Let's begin with a lysine. It sits on a helix of our target, an N-acetyltransferase domain-containing protein from the Patescibacteria group, and our 70-residue minibinder surrounds it with a tyrosine, an isoleucine and a cluster of aspartates. Every complex here is a model, and every binding outcome is a prediction drawn from those models, not a measurement.

Here is the target: MDISVRQMKDSDYEAVHHIDILTQKQYLGDEFDHLSEEKQEKHLVSRISEFLINVNTGFCFVAEDEGKIIGFLLAHETLPFHGKLYIRYVGLDPKYQGKGLGVLMCNELVKKAYENNIEQITALINLDNPQSLKLCEKVGFIIKDRKEAVLEL

And here is the starting binder: ELTSKDYQKAIRIAYGKIEKPLSEEEKKEFKKILKNLKNSDDVDDRIIYKNVKEFVEKNPKKAALLKLFE

Structure prediction before any mutation:
């Protein structure tokens, strides 16, 4: 396995979208897998808008296995404040999970962050996502609690 | 064993700007963290070790850190 990480570019969208769809399916689990194709499509979310907003920020990356894109990281600065990054998404092809590739991509973001005088990187992690919490610890994040307020309409 | 602060220290020393030489205490601390990363049961830690080492090897401004990897 020959993995490299590089900056994302506009032509990567189809591969990134494919991985995003795979990760959404994985998150939705067995109940999703037993739905008809028509119902499955209703549960999946297109992230084309977030890709377009983020791809040219300089803080987005793809992981490649011999030229095949198998993972991605989307991040951007949190305007109006300079020096703060927010990780929007991290996705890995399920076949490549558990191999340290999340850490590899996050380390590239950290290197880029230092090059650009970034002082802080943040992310929001669901409580039921221990893999993401472990990844954050391995990258050096300090985990903080925050209340989420939700108004259903 | 390794804490989020240990990872943060290793990342800052390896990838961050070096304004001054590391103190002897900082060298000992970094060296200990590197040993724990290299010998870890966790694949994530071994990937961190490899990535940090490769970066230092390729960055001339970091050359003084190489002896701490042994």
């Amino acid at each position: 396995m020959d993995i490299s990480v590089r900056q994302m570019k506009d032509s990567d969208y189809e591969a990134v979208h494919h991985i995003d769809i795979l990760t959404q399916k994985q998150y939705l689990g067995d109940e999703f897998d037993h739905l008809s194709e028509e119902k499955q499509e209703k549960h999946l979310v297109s992230r084309i808008s977030e890709f377009l907003i983020n791809v040219n920020t300089g803080f987005c990356f793809v992981a490649e296995d011999e030229g095949k894109i198998i993972g991605f990281l989307l991040a951007h600065e949190t305007l109006p404040f300079h020096g703060k990054l927010y990780i929007r998404y991290v996705g890995l092809d399920p076949k490549y999970q558990g191999k340290g590739l999340g850490v590899l991509m996050c380390n590239e973001l950290v290197k880029k962050a230092y090059e650009n005088n970034i002082e802080q990187i943040t992310a929001l992690i669901n409580l039921d996502n221990p893999q993401s919490l472990k990844l954050c610890e391995k990258v050096g994040f300090i985990i903080k609690d925050r209340k989420e307020a939700v108004l259903e309409l | 064993e390794l804490t989020s602060k240990d990872y943060q220290k290793a990342i800052r020393i390896a990838y961050g700007k070096i304004e001054k030489p590391l103190s002897e205490e900082e060298k000992k601390e970094f060296k200990k963290i590197l040993k724990n990363l290299k010998n870890s049961d966790d694949v994530d830690d071994r990937i961190i070790y490899k990535n940090v080492k490769e970066f230092v090897e390729k960055n001339p401004k970091k050359a003084a850190l190489l002896k701490l990897f042994e």

That lysine is the target's K138. The binder approaches the site with helix 1, helix 3 and the loop leading into helix 3. Residues I number 70 or below are the binder's, and those from 98 upward are the target's. We compare each mutant with the parent, meaning the best design so far.

## Mutant 1: I47P

Introduced into the binder, I47P gives a lower predicted affinity. In the parent, I47 of helix 3 rests against the target's G100 and L104. With proline, the model cannot place the binder reliably. Proline lacks a backbone amide hydrogen, so it probably disturbs the helix.

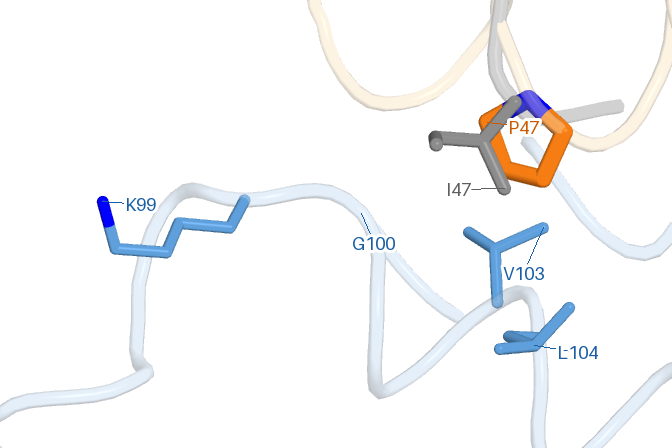
I47P near target K99, G100, V103 and L104, with the old side chain gray, the new one orange and target residues blue. These views use one predicted model apiece and draw its polar contacts as dashes; some don't hold up in repeat predictions, and the text doesn't count them.

## Mutant 2: I47R, F55Y

This mutant's predicted affinity for the target is maintained. R47 gives up L104, keeps G100 and hydrogen bonds to the backbone of K99, perhaps an even trade. Farther along helix 3, Y55 lies against K111 just as phenylalanine does. We keep the parent.

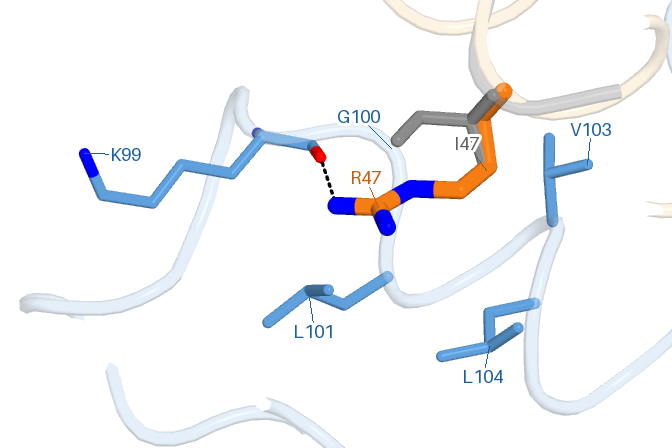
I47R with target K99, G100, L101, V103 and L104.

## Mutant 3: F55V

For F55V, the prediction is essentially no change in affinity. Valine loses steady contact with K111, and the binder's I11 loses its contact with V139. So the ring at 55 appears dispensable, though the parent stays.

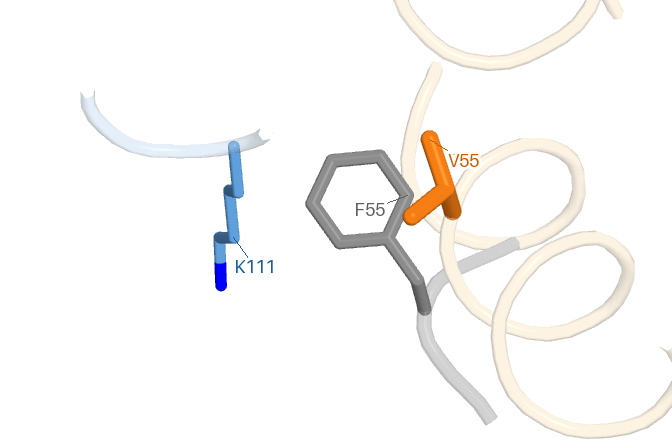
F55V beside target K111.

## Mutant 4: Y15E, D42E, D44A, N51Y

Together, these replacements compromise the predicted affinity. In the parent, Y15 leans on K111 and Y114, D42 forms salt bridges with K134 and K138, D44 touches V103 and K138, and N51 grazes L104, N107 and K111. The mutant has no trustworthy placement. Losing a ring or a negative charge could matter, but we cannot separate the causes.

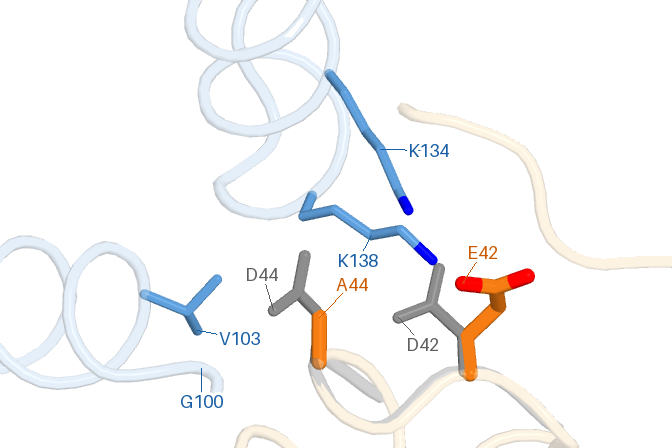
D44A and D42E, laid onto the parent's pose, with target G100, V103, K134 and K138.

## Mutant 5: I11K

The I11K mutant's predicted affinity rises sharply. Isoleucine, in helix 1, makes nonpolar contact with V110 and V139. Lysine still lies against V139, but also hydrogen bonds to N107 and to the backbone of K138 and V139. The binder's R12 now meets Y114 as well.

Why would a charge suit this spot? Probably because lysine offers a greasy stem for the valine and an amino group for nearby oxygens that isoleucine cannot satisfy. This becomes the parent.

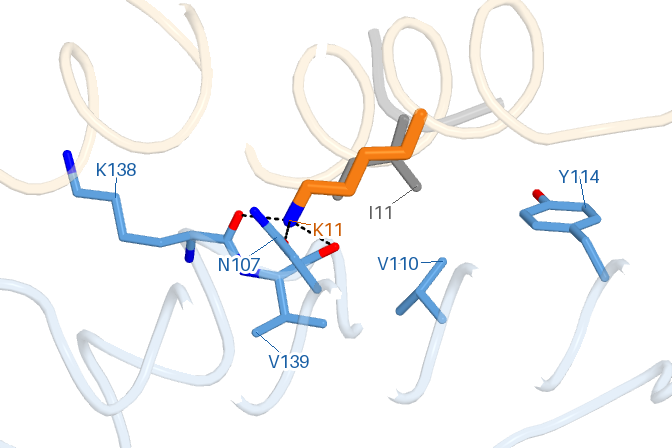
I11K among target N107, V110, Y114, K138 and V139.

## Mutant 6: Y15D, N51E

Here the predicted outcome is a large loss of affinity. The parent's Y15 covers K111 and Y114, and its N51 now hydrogen bonds to K111. Acids near a lysine sound attractive, yet the modelled binding mode becomes uncertain. Aspartate may be too small and polar to replace the ring, though N51E could also contribute.

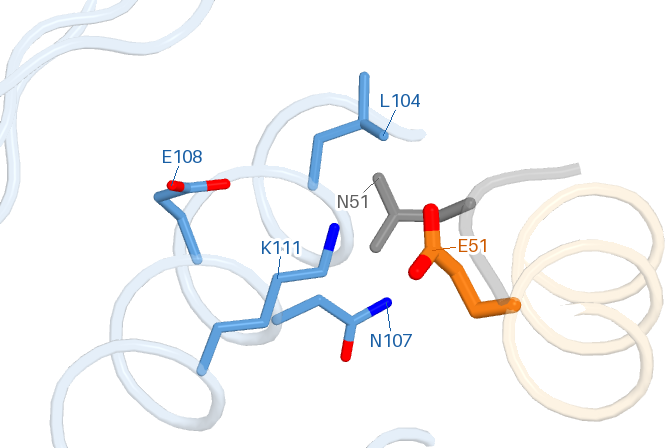
N51E with target L104, N107, E108 and K111.

## Mutant 7: L2Y, Y15F, D44S, N51Q

Introduced together, these leave the predicted affinity far lower. L2 only brushes E137 in the parent, whereas D44 now has a salt bridge to K134. Serine removes that charge, F15 drops a hydroxyl, and Q51 lengthens the side chain bonded to K111. No dependable pose emerges to tell us which matters.

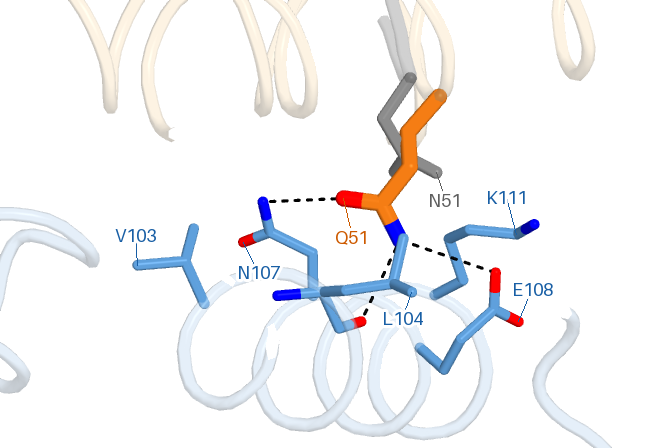
N51Q with target V103, L104, N107, E108 and K111.

## Mutant 8: Y7F, Q8S, V43K, D44N

This mutant's computed affinity falls steeply. F7 lacks the hydroxyl that lets Y7 hydrogen bond to K138, and S8 shortens a residue resting on G140. N44 neutralizes a partner of K134, while K43 brings positive charge near K99. The model cannot settle on a pose. A poorer match to the target's lysines is a plausible reason.

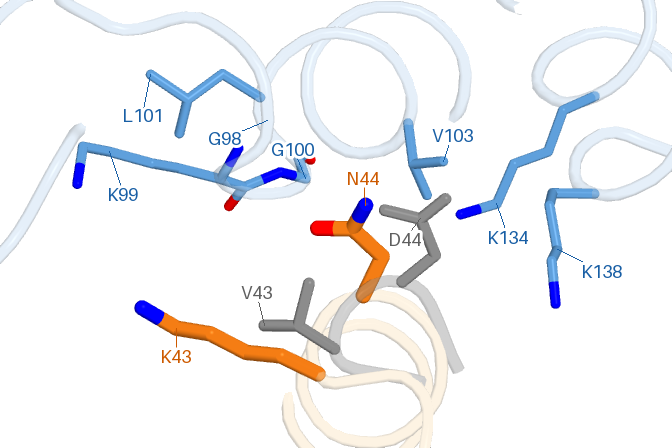
D44N and V43K, overlaid on the parent's pose, with target G98 to L101, V103, K134 and K138.

## Mutant 9: I48T, N51T

For this pair, the prediction is a gain of affinity. In helix 3, I48 touches V103 and K138, and N51 bonds to K111. Both threonines instead hydrogen bond to N107, whose amide can donate and accept, making small hydroxyl groups natural partners.

Meanwhile, S4 gains a bond to the backbone of E137, and K11 picks up V110 while releasing the backbone of K138. Neither replacement can take sole credit, and both go into the new parent.

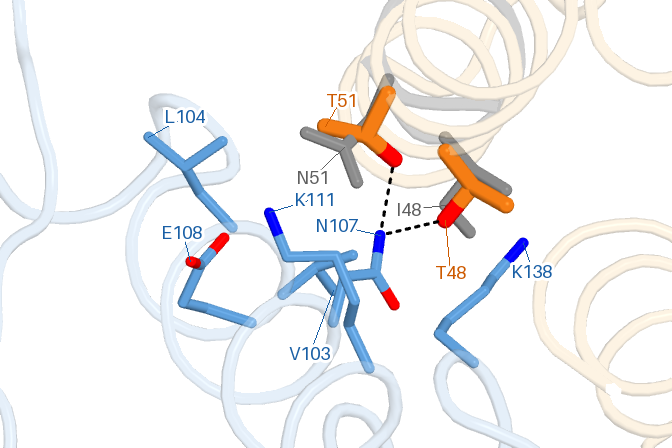
I48T and N51T with target V103, L104, N107, E108, K111 and K138.

## Mutant 10: V43H, F55M

These replacements give a binder with reduced predicted affinity. Yet H43, early in helix 3, lies against K99 as valine does, and M55 keeps the contact with K111. The contacts don't explain this one.

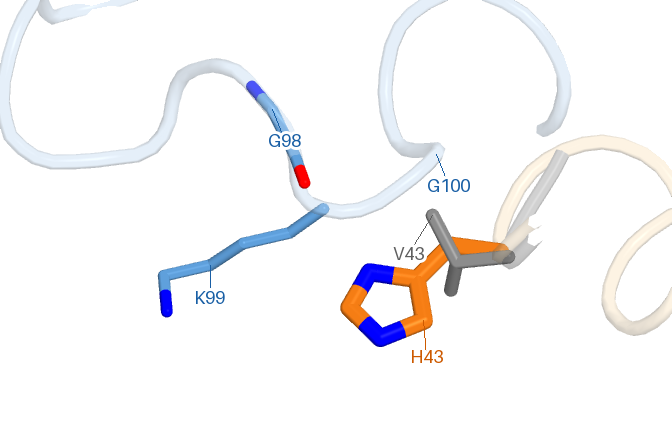
V43H beside target G98, K99 and G100.

## Mutant 11: Y15Q

The Y15Q mutant's predicted affinity drops greatly. In the parent, this helix 1 tyrosine spreads across V110, K111 and Y114. With glutamine, the binder has no convincing placement. Because the replacement comes alone, we can tie the loss to position 15. A flexible amide probably cannot cover that patch as a broad ring does.

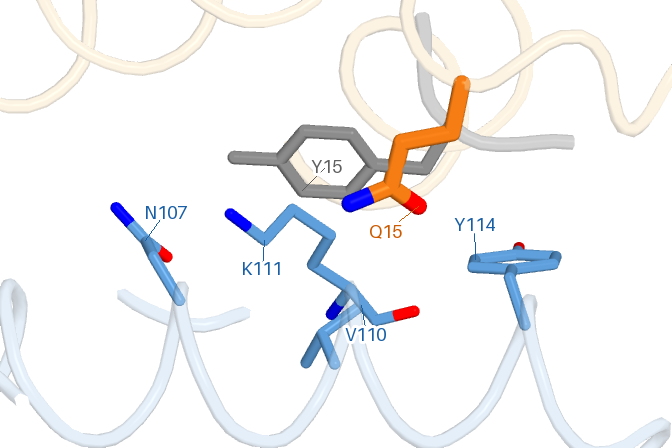
Y15Q, laid onto the parent's pose, with target N107, V110, K111 and Y114.

## Mutant 12: I47V

For I47V, we get about the same predicted affinity. Valine touches G100 and L104 just as isoleucine does, so the extra carbon seems unnecessary. The parent is unchanged.

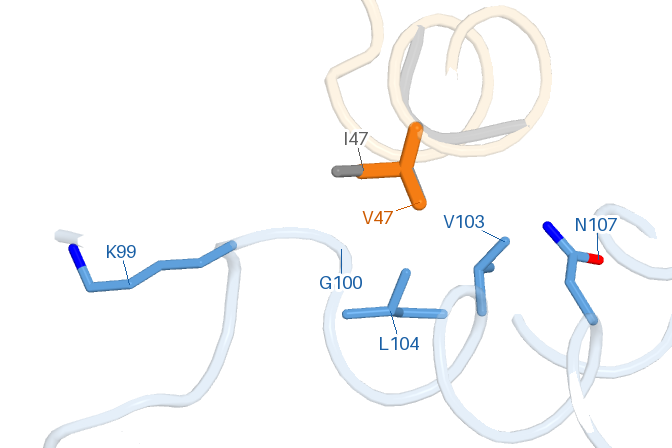
I47V with target K99, G100, V103, L104 and N107.

## Mutant 13: Y7V, R12V

Placed in helix 1, these valines give a much weaker predicted affinity. Y7 lies along E137 and K138 and hydrogen bonds to the lysine, whereas V7 touches G140 instead. V12 scarcely reaches Y114, where arginine rests.

Elsewhere, K11 loses V110, S4 trades its bond to the E137 backbone for simple contact, and D45 nestles against K138. Valine is probably too short at one or both positions.

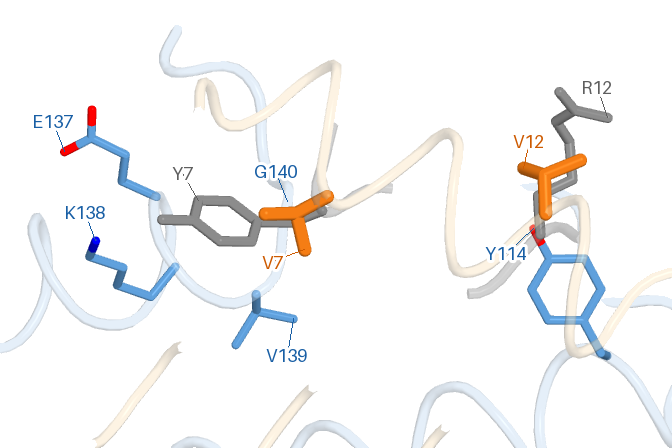
Y7V and R12V with target Y114, E137, K138, V139 and G140.

## Mutant 14: V43A

The V43A mutant's predicted affinity holds steady. Valine sits against K99 and alanine hardly meets it, which suggests that this contact contributes little. We stay with the parent.

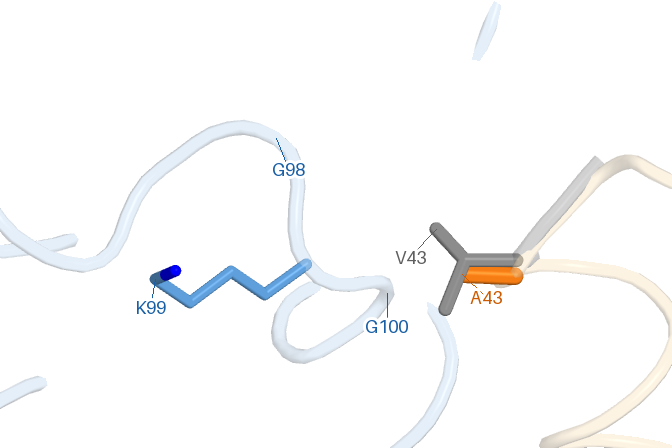
V43A beside target G98, K99 and G100.

## Mutant 15: D42I, T48A

The predicted result here is a large loss of affinity. I42 cannot form the loop aspartate's salt bridges to K134 and K138, and A48 has no hydroxyl for N107. The model no longer positions the binder with confidence, and either polar loss could be responsible.

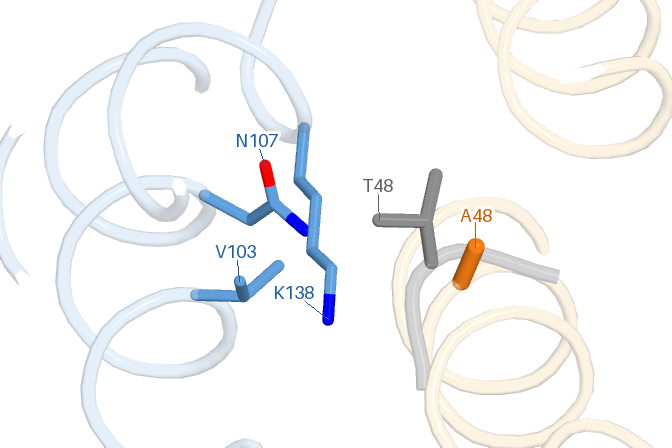
T48A with target V103, N107 and K138.

## Mutant 16: K11P, G16R, D42Y, D45R

Introduced as a set, these severely compromise predicted affinity. Proline enters helix 1 and removes the amino group serving N107 and the V139 backbone. Y42 drops the charge facing K134 and K138, R45 reverses another facing K138, and R16 replaces a loop glycine skimming Y114. With no reliable pose, we have several suspects and no verdict.

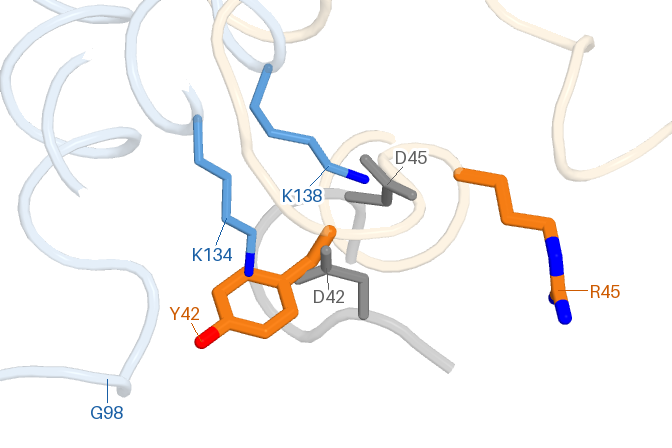
D42Y and D45R, overlaid on the parent's pose, with target G98, K134 and K138.

## Mutant 17: S4T, Q8I, D42E, V43Y

This mutant's modelled affinity decreases sharply. The parent's S4 sits against G140 and bonds to the backbone of E137 and F141, so a branched threonine might crowd it. E42 keeps its charge but changes its reach toward the lysines. Q8 makes only glancing contacts, and V43 touches K99. The mutant's placement is too uncertain to assign blame.

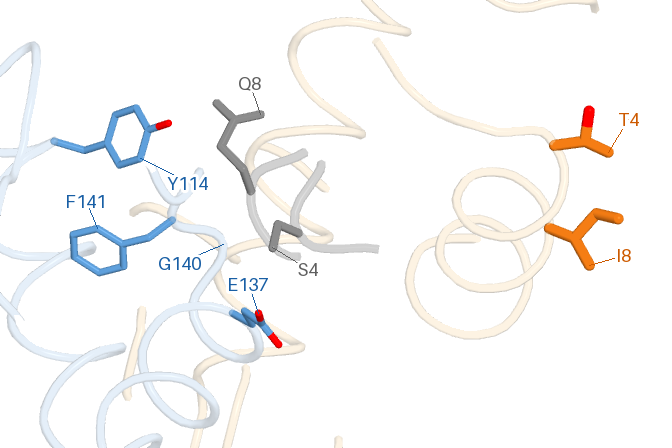
S4T and Q8I, laid onto the parent's pose, with target Y114, E137, G140 and F141.

## Mutant 18: K11L, G16M

For this pair, the prediction is much lower affinity, and the pose is in doubt. Leucine might still cover V110 and V139, but its side chain cannot hydrogen bond as lysine's does. That fits what we see with I11K, although replacing the flexible G16 near Y114 may also hurt.

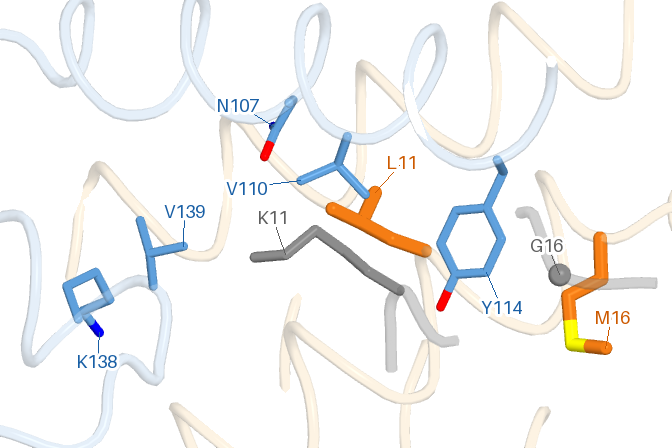
K11L and G16M with target N107, V110, Y114, K138 and V139.

## Mutant 19: Q8A, I47V, V52L, E70N

Introduced together, these improve the predicted affinity. A8 brushes V139 and G140 much as glutamine does, though no longer Y114. V47 keeps G100 and L104, and positions 52 and 70 make no lasting contact with the target before or after. S4 actually loses its bond to the E137 backbone, and T51 its bond to N107.

The contacts don't account for the gain, and I47V alone is about neutral. We carry the whole set forward.

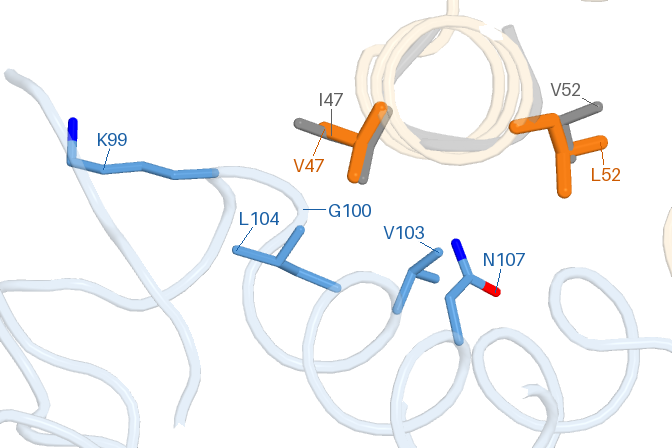
I47V and V52L with target K99, G100, V103, L104 and N107.

## What this target wants

That brings us to the best design, which carries Q8A, I11K, I47V, I48T, N51T, V52L and E70N. Its interface is confidently modelled, and its predicted affinity is far above that of the starting binder.

Here is its sequence: ELTSKDYAKAKRIAYGKIEKPLSEEEKKEFKKILKNLKNSDDVDDRVTYKTLKEFVEKNPKKAALLKLFN

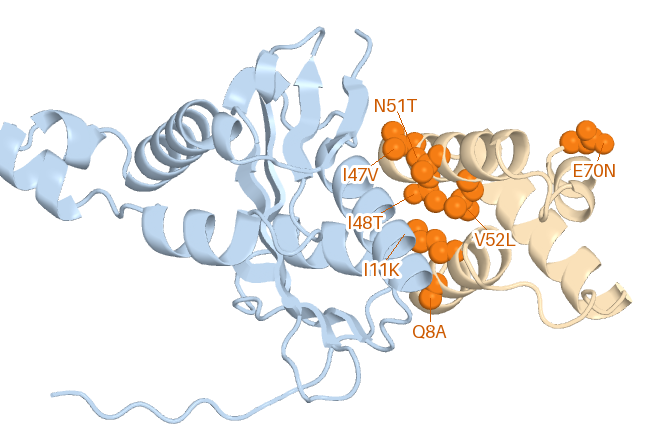
The final complex, with the target pale blue, the binder pale orange and side chains that differ from the start as orange spheres.

So what do the predictions favor? The clearest evidence is for lysine at 11, reaching N107 and the V139 backbone, and tyrosine at 15, covering V110, K111 and Y114.

The rest comes from modelled contacts and combined replacements, so hold it more loosely. The predictions favor aspartates at 42, 44 and 45 facing the K134 and K138 patch, with Y7 alongside K138. They favor small hydroxyl side chains at 4, for the F141 backbone, and at 48, for N107, introduced with threonine at 51. At 12, they point to a long side chain that reaches Y114.

There is more freedom elsewhere: valine serves at 47, and shrinking 43 or 55 costs little. What the predictions disfavor is proline in the contacting helices, giving up the ring at 15, and combinations that strip the binder's negative charge or hydrogen-bonding groups from around K138 and N107.